# Substitutions in a minibinder against a Paenibacillus YopX family protein

The target is a YopX family protein from Paenibacillus.

Target sequence: MSREYKFRAWDGTEMYTPILADGKIYRCGRDFEDGNDAPHDNLMQYTGLKDKMGTGIYEGDILKVPDLYETPENTSMTYHNEIIRFSNCAFRLGNQLLCDYAEYVADECEVIGSKYTHPHLLKEGEGCSI

Starting binder sequence: GPSPLPDSLARALGSVKASDIPRRIEVLEEMIRALPDHPELRDLARRALADLRATGDHETFRQLRRAYNGMNRRLQEENQ

Predicted starting complex, target first:
């Protein structure tokens, strides 16, 4: 099966779809034609998975994950946030392999932001690489 | 402390598609055998199994998957 080569990029202010050529990032076709690359912009790979709303999931996305655990204190659904990372040659949901949770993500999780647009949704240290 | 939850069952619960009911049944049968120290999860697994066999309804399976993942996170936090 051929790989999907989809990327999202962050220019410090906005997300955009980059043009990738010759090891360089370009913000648009005019910049590519003019040789005006964006070497400091951050790339995010598409994971190949979609959330429960059909939203494509990219590296750096923050997912709202259900926590429901029946206890006397927890009588309703609760949630926690997890970040999508790429490390050790694999996409991860937090510290877990994403492929091991692919159906859980597709059935029950929702993209609610990215580490770039919504860093405040992460616990301290989870998205601090910026 | 309480027995750890098998990672292999977490992976199976999180990755087996709803369209693969036979495989979900196999996972639930393994859970019922594998979790002697977690009667609440075993009971929920038995209910999920019964629902899948009777009507093909996956709601109890989703409840079990959430409960399993929540318990697994709690046990990991207690071992930090």
């Amino acid at each position: 099966m051929s790989r999907e080569y989809k990327f999202r990029a962050w220019d410090g202010t906005e997300m955009y779809t980059p043009i990738l050529a010759d090891g360089k990032i370009y913000r648009c076709g005019r910049d590519f034609e003019d040789g005006n690359d964006a070497p400091h912009d951050n790339l995010m790979q598409y994971t190949g998975l979609k959330d429960k709303m059909g939203t494509g999931i990219y590296e750096g996305d923050i997912l709202k994950v259900p926590d429901l655990y029946e206890t006397p204190e927890n009588t309703s659904m609760t949630y926690h946030n997890e970040i999508i990372r790429f490390s050790n040659c694999a996409f991860r949901l937090g510290n877990q392999l994403l492929c091991d949770y692919a159906e859980y993500v597709a059935d029950e999780c929702e993209v609610i932001g990215s580490k770039y647009t919504h860093p405040h949704l992460l616990k301290e240290g989870e998205g601090c690489s910026i | 402390g309480p027995s750890p939850l098998p990672d292999s069952l977490a992976r199976a619960l999180g990755s087996v598609k709803a369209s693969d009911i036979p495989r979900r049944i196999e996972v639930l049968e393994e859970m019922i055998r594998a979790l002697p120290d977690h009667p609440e999860l075993r009971d929920l697994a038995r209910r999920a199994l019964a629902d899948l066999r009777a009507t093909g309804d996956h709601e109890t399976f989703r409840q079990l998957r959430r409960a399993y993942n929540g318990m697994n996170r709690r046990l990991q936090e207690e071992n930090q």

All structures and binding effects described here are computed, not measured.

## V16H and R66W

Q: The binder's loop residue V16 grazes target E103. Its R66, in helix 4, rests against target P66, L68 and M77 and forms a salt bridge with E108. What happens with V16H and R66W together?

A: The variant ranks far lower, so the starting design remains the baseline. It cannot be placed reliably on the target. Losing the charge pair with E108 may contribute, but the substitutions are not tested separately.

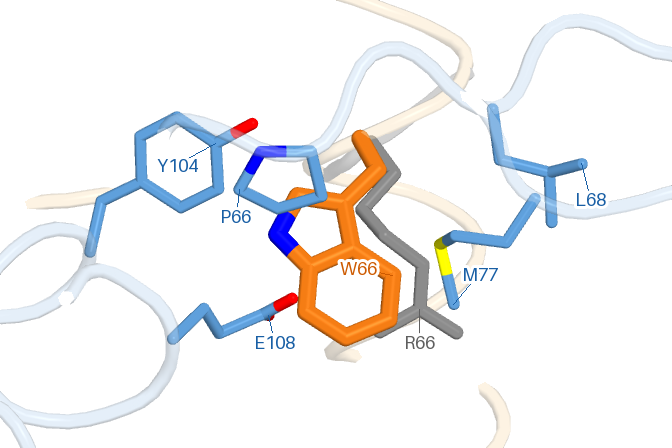
R66W overlaid on the earlier pose near target P66, L68, M77 and E108, with the old side chain gray, the new one orange and target residues blue. Here and below, any dashes link polar atoms that lie close in one sampled model; the description keeps to bonds found in a majority of the models.

## E40H and T60S

Q: Neither E40, in binder helix 3, nor T60, in helix 4, makes a lasting contact with the target. How does a variant with E40H and T60S fare?

A: The pair is expected to help, and both substitutions enter the baseline. H40 lies against target P72, while S60 stays off the interface. Histidine plausibly offers the proline a ring to rest on and removes a negative charge near target E70, though a contribution from T60S cannot be excluded.

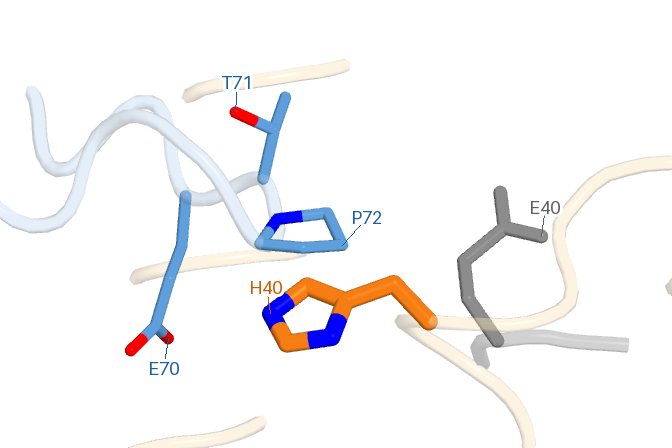
E40H beside target E70, T71 and P72.

## R73S

Q: Binder R73, in helix 4, forms a salt bridge with target D67 and leans on H80. What does R73S do?

A: It is predicted to diminish binding sharply and is dropped. No dependable binding arrangement emerges. Serine is short and uncharged, so it probably cannot replace either interaction.

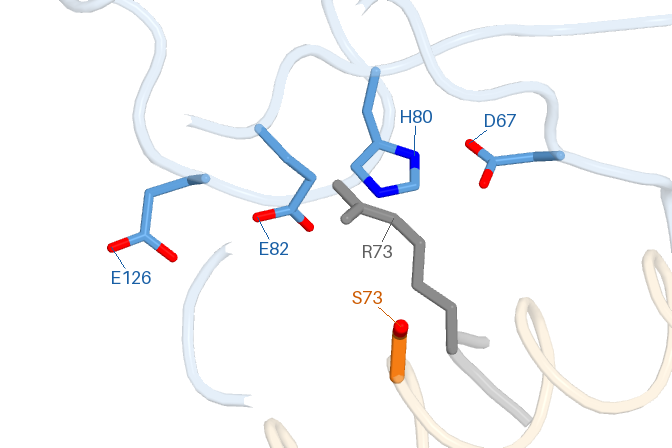
R73S with target D67, H80 and E82.

## V16A and Q63R

Q: Binder V16 only brushes target E103, and Q63, in helix 4, has no consistent partner. What follows from V16A with Q63R?

A: The calculation favors this variant, which becomes the baseline. R63 forms a salt bridge with target E70, and A16 remains at the fringe of E103. E70 also gains a hydrogen bond from binder H40 and contact with binder A67. Closer engagement of this acidic target loop is the likely benefit, although the two substitutions share the result.

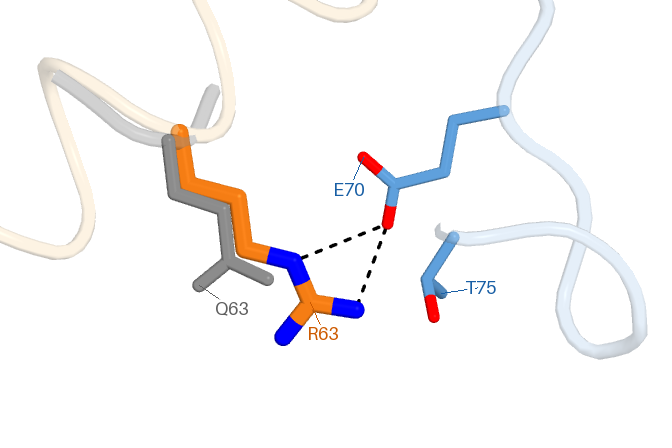
Q63R near target E70 and T75.

## K17Y and A67R

Q: The binder's loop residue K17 lies along target E103, and A67, in helix 4, sits against target E70. How do K17Y and A67R affect the design?

A: Together they are expected to hurt badly, and neither is kept. The binder's position becomes uncertain. Tyrosine removes a positive charge beside E103, while arginine may be too large for the space alanine occupies. Either could be responsible.

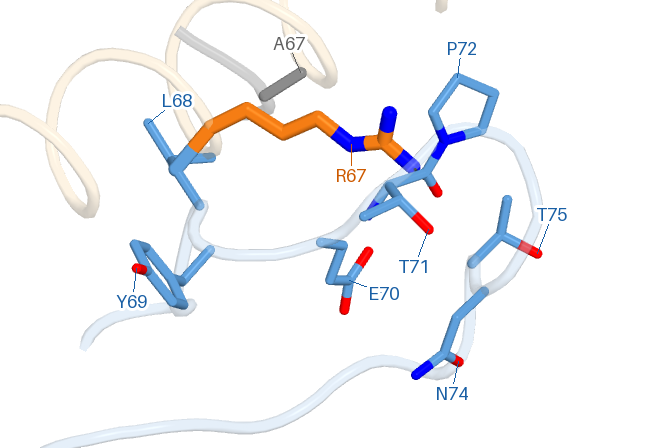
A67R beside the target loop that includes Y69, E70, T71 and P72.

## G14A and H40E

Q: Binder G14, in helix 1, makes backbone-to-backbone hydrogen bonds with target A102, E103 and Y104. Binder H40 hydrogen-bonds to target E70 and fits against E70, T71 and P72. What is the effect of G14A with H40E?

A: This combination is strongly disfavored by the calculation, and the baseline stands. A14 touches Y101 and keeps the backbone bond to Y104, but those to A102 and E103 disappear. E40 has no stable contact. The added methyl group may obstruct the close backbone approach that glycine allows, and glutamate is probably repelled by E70.

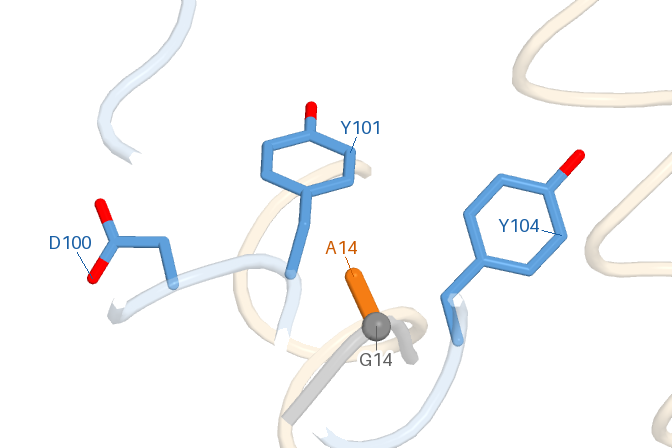
G14A with target D100, Y101 and Y104.

## G14T and R73K

Q: Binder G14 bonds to the backbone of target A102, E103 and Y104, while binder R73 pairs with D67 and contacts H80. Where does G14T with R73K rank?

A: It ranks far below the baseline and is set aside, with no trustworthy model of the complex. Branched threonine may crowd the target backbone, and lysine keeps arginine's charge but lacks its reach and flat, hydrogen-bonding tip. Whether lysine alone would be tolerated remains open.

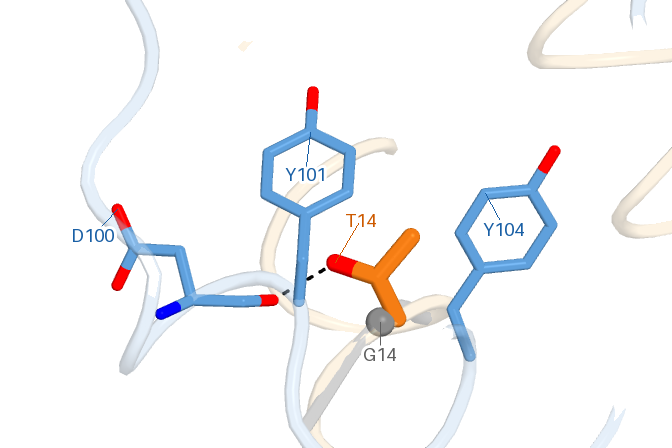
G14T with target D100, Y101 and Y104.

## R65W

Q: In binder helix 4, R65 lies against target Y104 and D107 and forms salt bridges with D107 and E108. What does R65W bring?

A: A large loss of binding is predicted, so R65 stays. The calculation finds no convincing placement for the variant. Tryptophan could in principle lie against a tyrosine, but it cannot balance the neighboring acidic side chains, which is probably arginine's main role here.

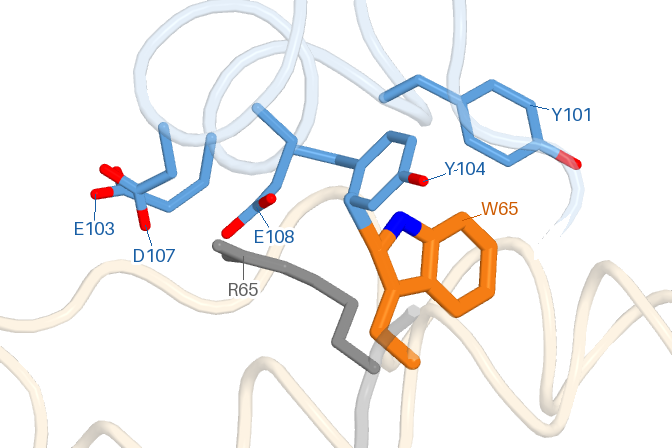
R65W near target Y104, D107 and E108.

## H40R and G70V

Q: Binder H40 contacts target E70, T71 and P72, with a hydrogen bond to E70. Binder G70, in helix 4, just reaches target L68. How do H40R and G70V fare?

A: They are expected to hurt considerably and are not carried forward. How this variant would dock is unresolved. Arginine suits an acidic loop in charge but may not reproduce the fit of histidine's ring, and valine adds bulk where there may be little room.

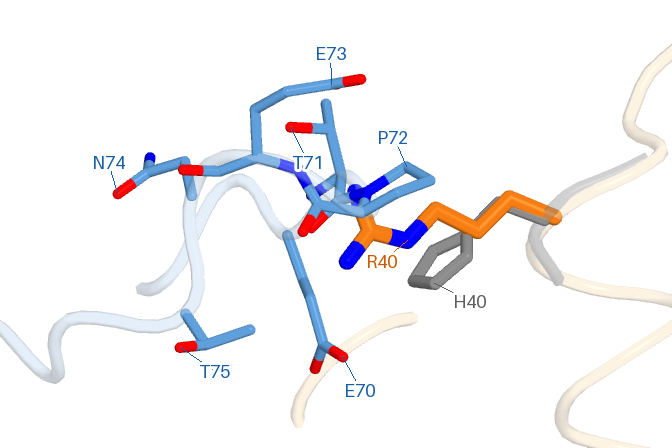
H40R overlaid on the earlier pose near target E70, T71, P72 and E73.

## K17E

Q: The side chain of binder K17 runs alongside target E103. What happens with K17E?

A: The calculation strongly disfavors it, and K17 is retained. E17 still touches E103, now bringing negative charges close together, and binder H40 loses its contact with target P72. Repulsion is the likely cause: side chains can touch and still be poorly matched.

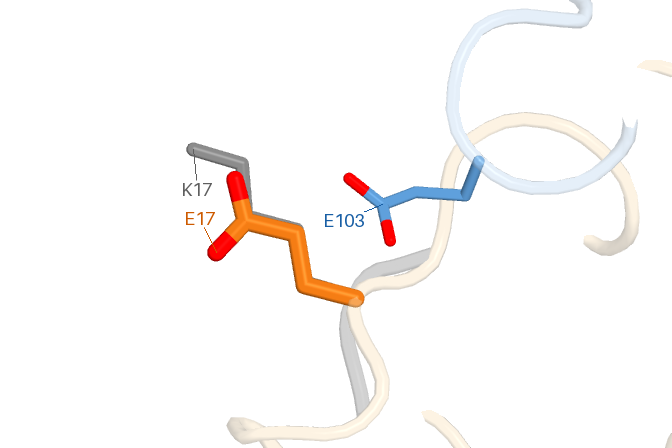
K17E beside target E103.

## G14Y and R66W

Q: Binder G14 hydrogen-bonds to the backbone of target A102, E103 and Y104. Binder R66 rests on target P66 and M77 and pairs with E108. What comes of G14Y with R66W?

A: The variant ranks much lower, leaving the baseline unchanged. The binder shifts, and Y14 lies against Y101 and Y104 without glycine's backbone bonds. W66 contacts P66, L68, M77 and E108, with a backbone bond to L68 and a hydrogen bond to E108.

Elsewhere, binder A18 and R24 engage target E103, and binder R62 forms a salt bridge with E108. However, binder H40 loses its hydrogen bond to E70, and binder R65 lets go of D107. The new interactions apparently do not compensate for those displaced.

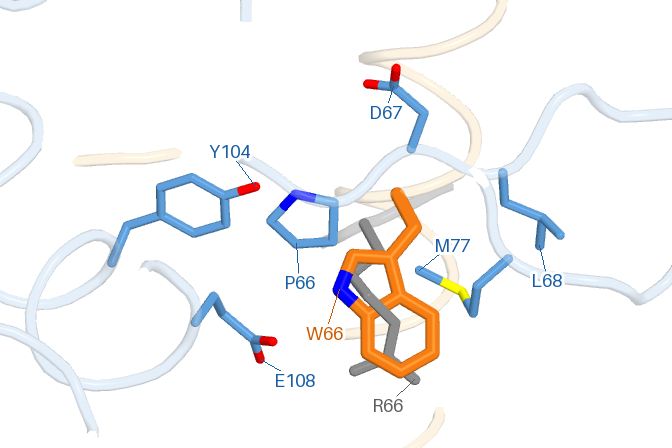
R66W among target P66, L68, M77 and E108.

## R73Q

Q: Binder R73 has a salt bridge to target D67 and lies against H80. How does R73Q compare?

A: Predicted binding diminishes greatly, and the substitution is rejected. The complex has no well-defined arrangement. Glutamine is longer than serine and can donate hydrogen bonds, yet it is also neutral, suggesting that this site needs arginine's charge, its shape or both.

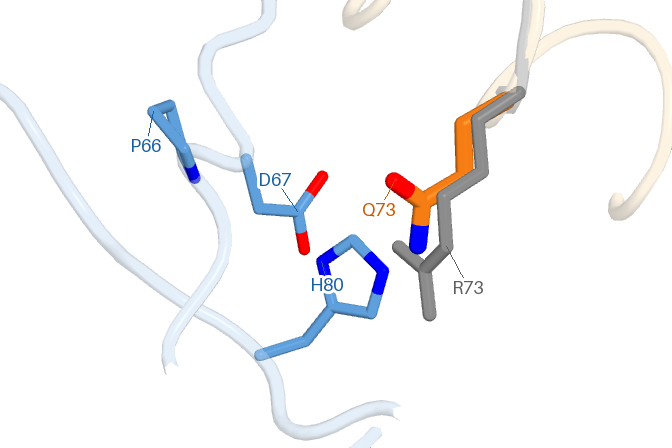
R73Q overlaid on the earlier pose near target P66, D67 and H80.

## R62G and R66M

Q: In binder helix 4, R62 touches target D107, while R66 contacts target P66 and M77 and forms a salt bridge with E108. What do R62G and R66M do together?

A: The pair is heavily disfavored by the calculation, and both arginines stay. No reliable docking is found. Methionine might preserve nonpolar contact, but both substitutions remove positive charge facing an acidic patch, and glycine may also loosen the helix.

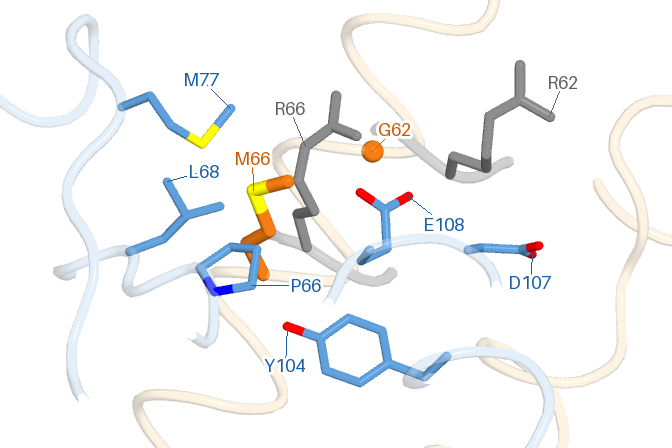
R66M and R62G near target P66, M77, D107 and E108.

## A18S and H40E

Q: The binder's loop residue A18 skims target E103. Binder H40 nestles against target E70, T71 and P72 and hydrogen-bonds to E70. What is expected of A18S with H40E?

A: This variant is expected to hurt substantially and is discarded. S18 remains marginal, E40 only grazes E70, and binder A67 loses contact with E70. As in the earlier variant carrying H40E, the hold on this loop weakens, which points toward the glutamate without isolating it.

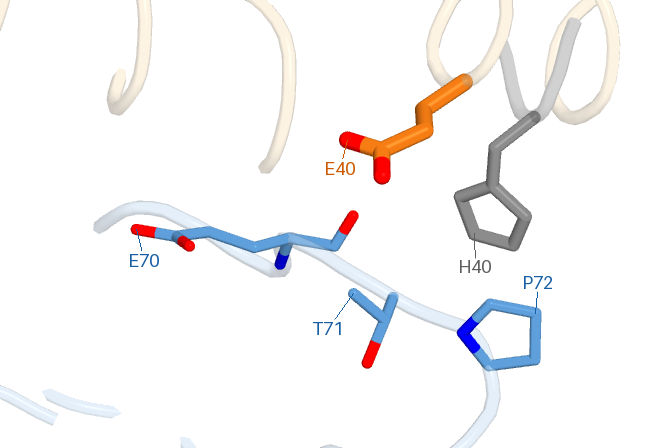
H40E beside target E70, T71 and P72.

## A18K

Q: Binder A18 makes only glancing contact with target E103. What does A18K change?

A: It ranks lower, so alanine stays. K18 forms no salt bridge and still hardly reaches E103, while binder A67 loses its contact with target E70. The local contacts do not explain the decline.

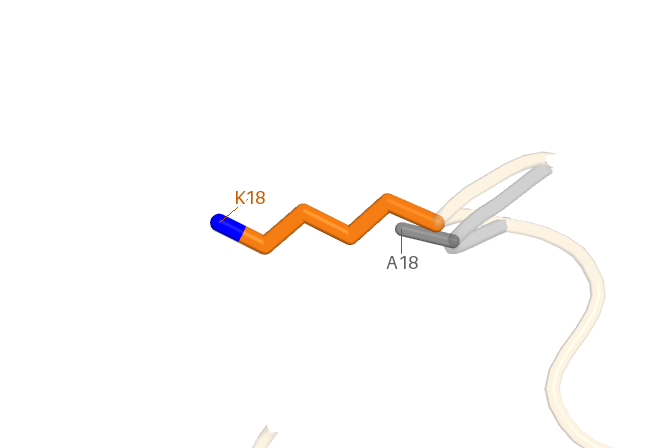
A18K, with no target residue close enough to be drawn.

## A16K and A18M

Q: Binder A16 and A18 both sit in the loop at the edge of target E103. How does the design respond to A16K and A18M?

A: Binding is predicted to diminish steeply, and both alanines are kept. The variant lacks a credible placement on the target. The slight original contacts offer little explanation, though larger side chains might disturb the loop that follows binder G14.

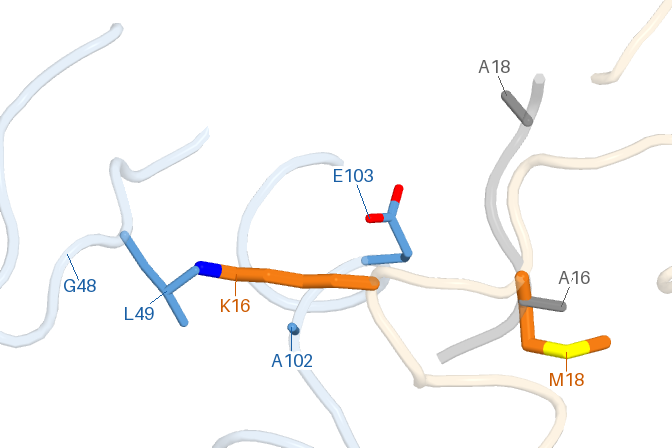
A16K and A18M overlaid on the earlier pose near target G48, L49, A102 and E103.

## L44R

Q: L44, in binder helix 3, lightly touches target E70. What is the result of L44R?

A: The calculation disfavors it, and the baseline keeps L44. R44 forms a salt bridge with E70, but binder H40 loses contact with T71 and binder A67 with E70. Since binder H40 and R63 already engage E70 in the baseline, another partner may disrupt more than it adds.

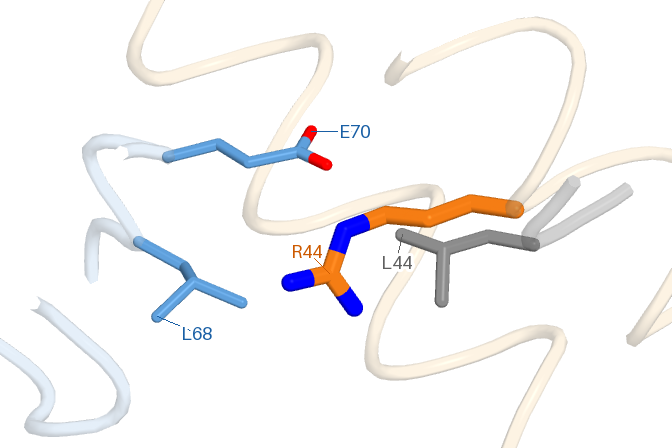
L44R near target L68 and E70.

## N69I

Q: N69, in binder helix 4, rests against target Y104. How does N69I fare?

A: It is predicted to boost binding and joins the baseline. I69 keeps the contact with Y104 and also reaches Y101. A branched, nonpolar side chain probably covers these aromatic rings better than asparagine's polar amide does.

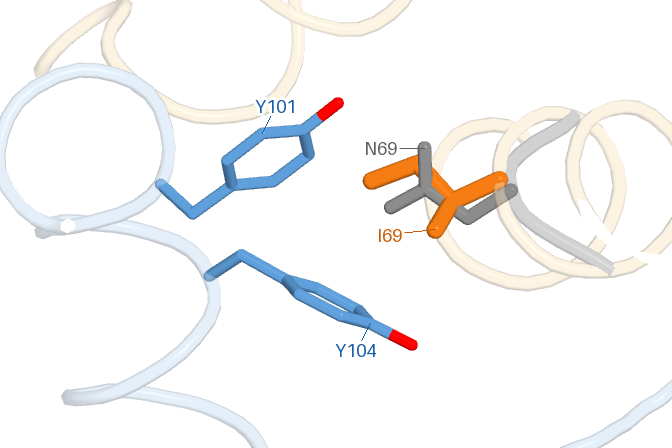
N69I against target Y101 and Y104.

## The resulting design

The best design carries V16A, E40H, T60S, Q63R and N69I. It ranks far higher than the starting binder, and its interface is predicted with confidence.

Final binder sequence: GPSPLPDSLARALGSAKASDIPRRIEVLEEMIRALPDHPHLRDLARRALADLRATGDHESFRRLRRAYIGMNRRLQEENQ

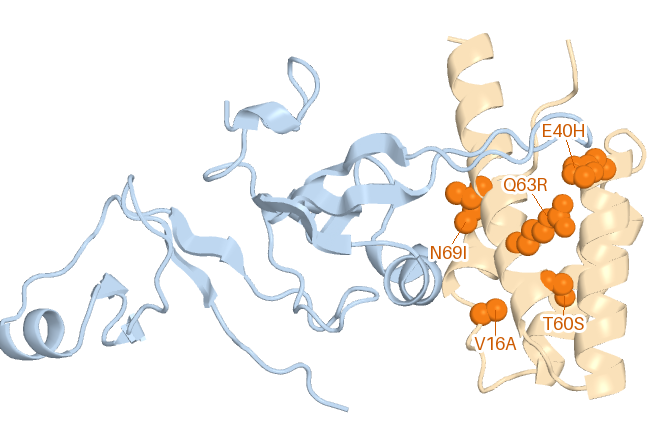
The whole final complex, with the target pale blue, the binder pale orange and side chains that differ from the start as orange spheres.

## What this target wants from a binder

The predictions favor a positively charged face on binder helix 4. R65 pairs with target D107 and E108, R66 with E108, R63 with E70, and R73 with D67 while hydrogen-bonding to H80. Single substitutions give the clearest support for arginine at 65 and 73. On the same helix, isoleucine is favored over asparagine at 69, against target Y101 and Y104, while binder M71 and R74 contact target Y69.

In and just after binder helix 1, the predictions favor glycine at 14, bonded to the backbone of target A102, E103 and Y104, and lysine at 17 beside E103. Binder R11 and S15 engage target D100. In helix 3, histidine at 40 suits the target loop from E70 to P72. The evidence for positions 14 and 40 comes from paired substitutions.

The calculations argue against glutamate at binder positions 17 and 40 and against replacing the arginines that face acidic residues. Small side chains appear safer at 16, 18, 67 and 70, although only 18 is tested alone. Added positive charge is not favored everywhere: lysine at 18 and arginine at 44 both rank lower, the latter despite a new salt bridge.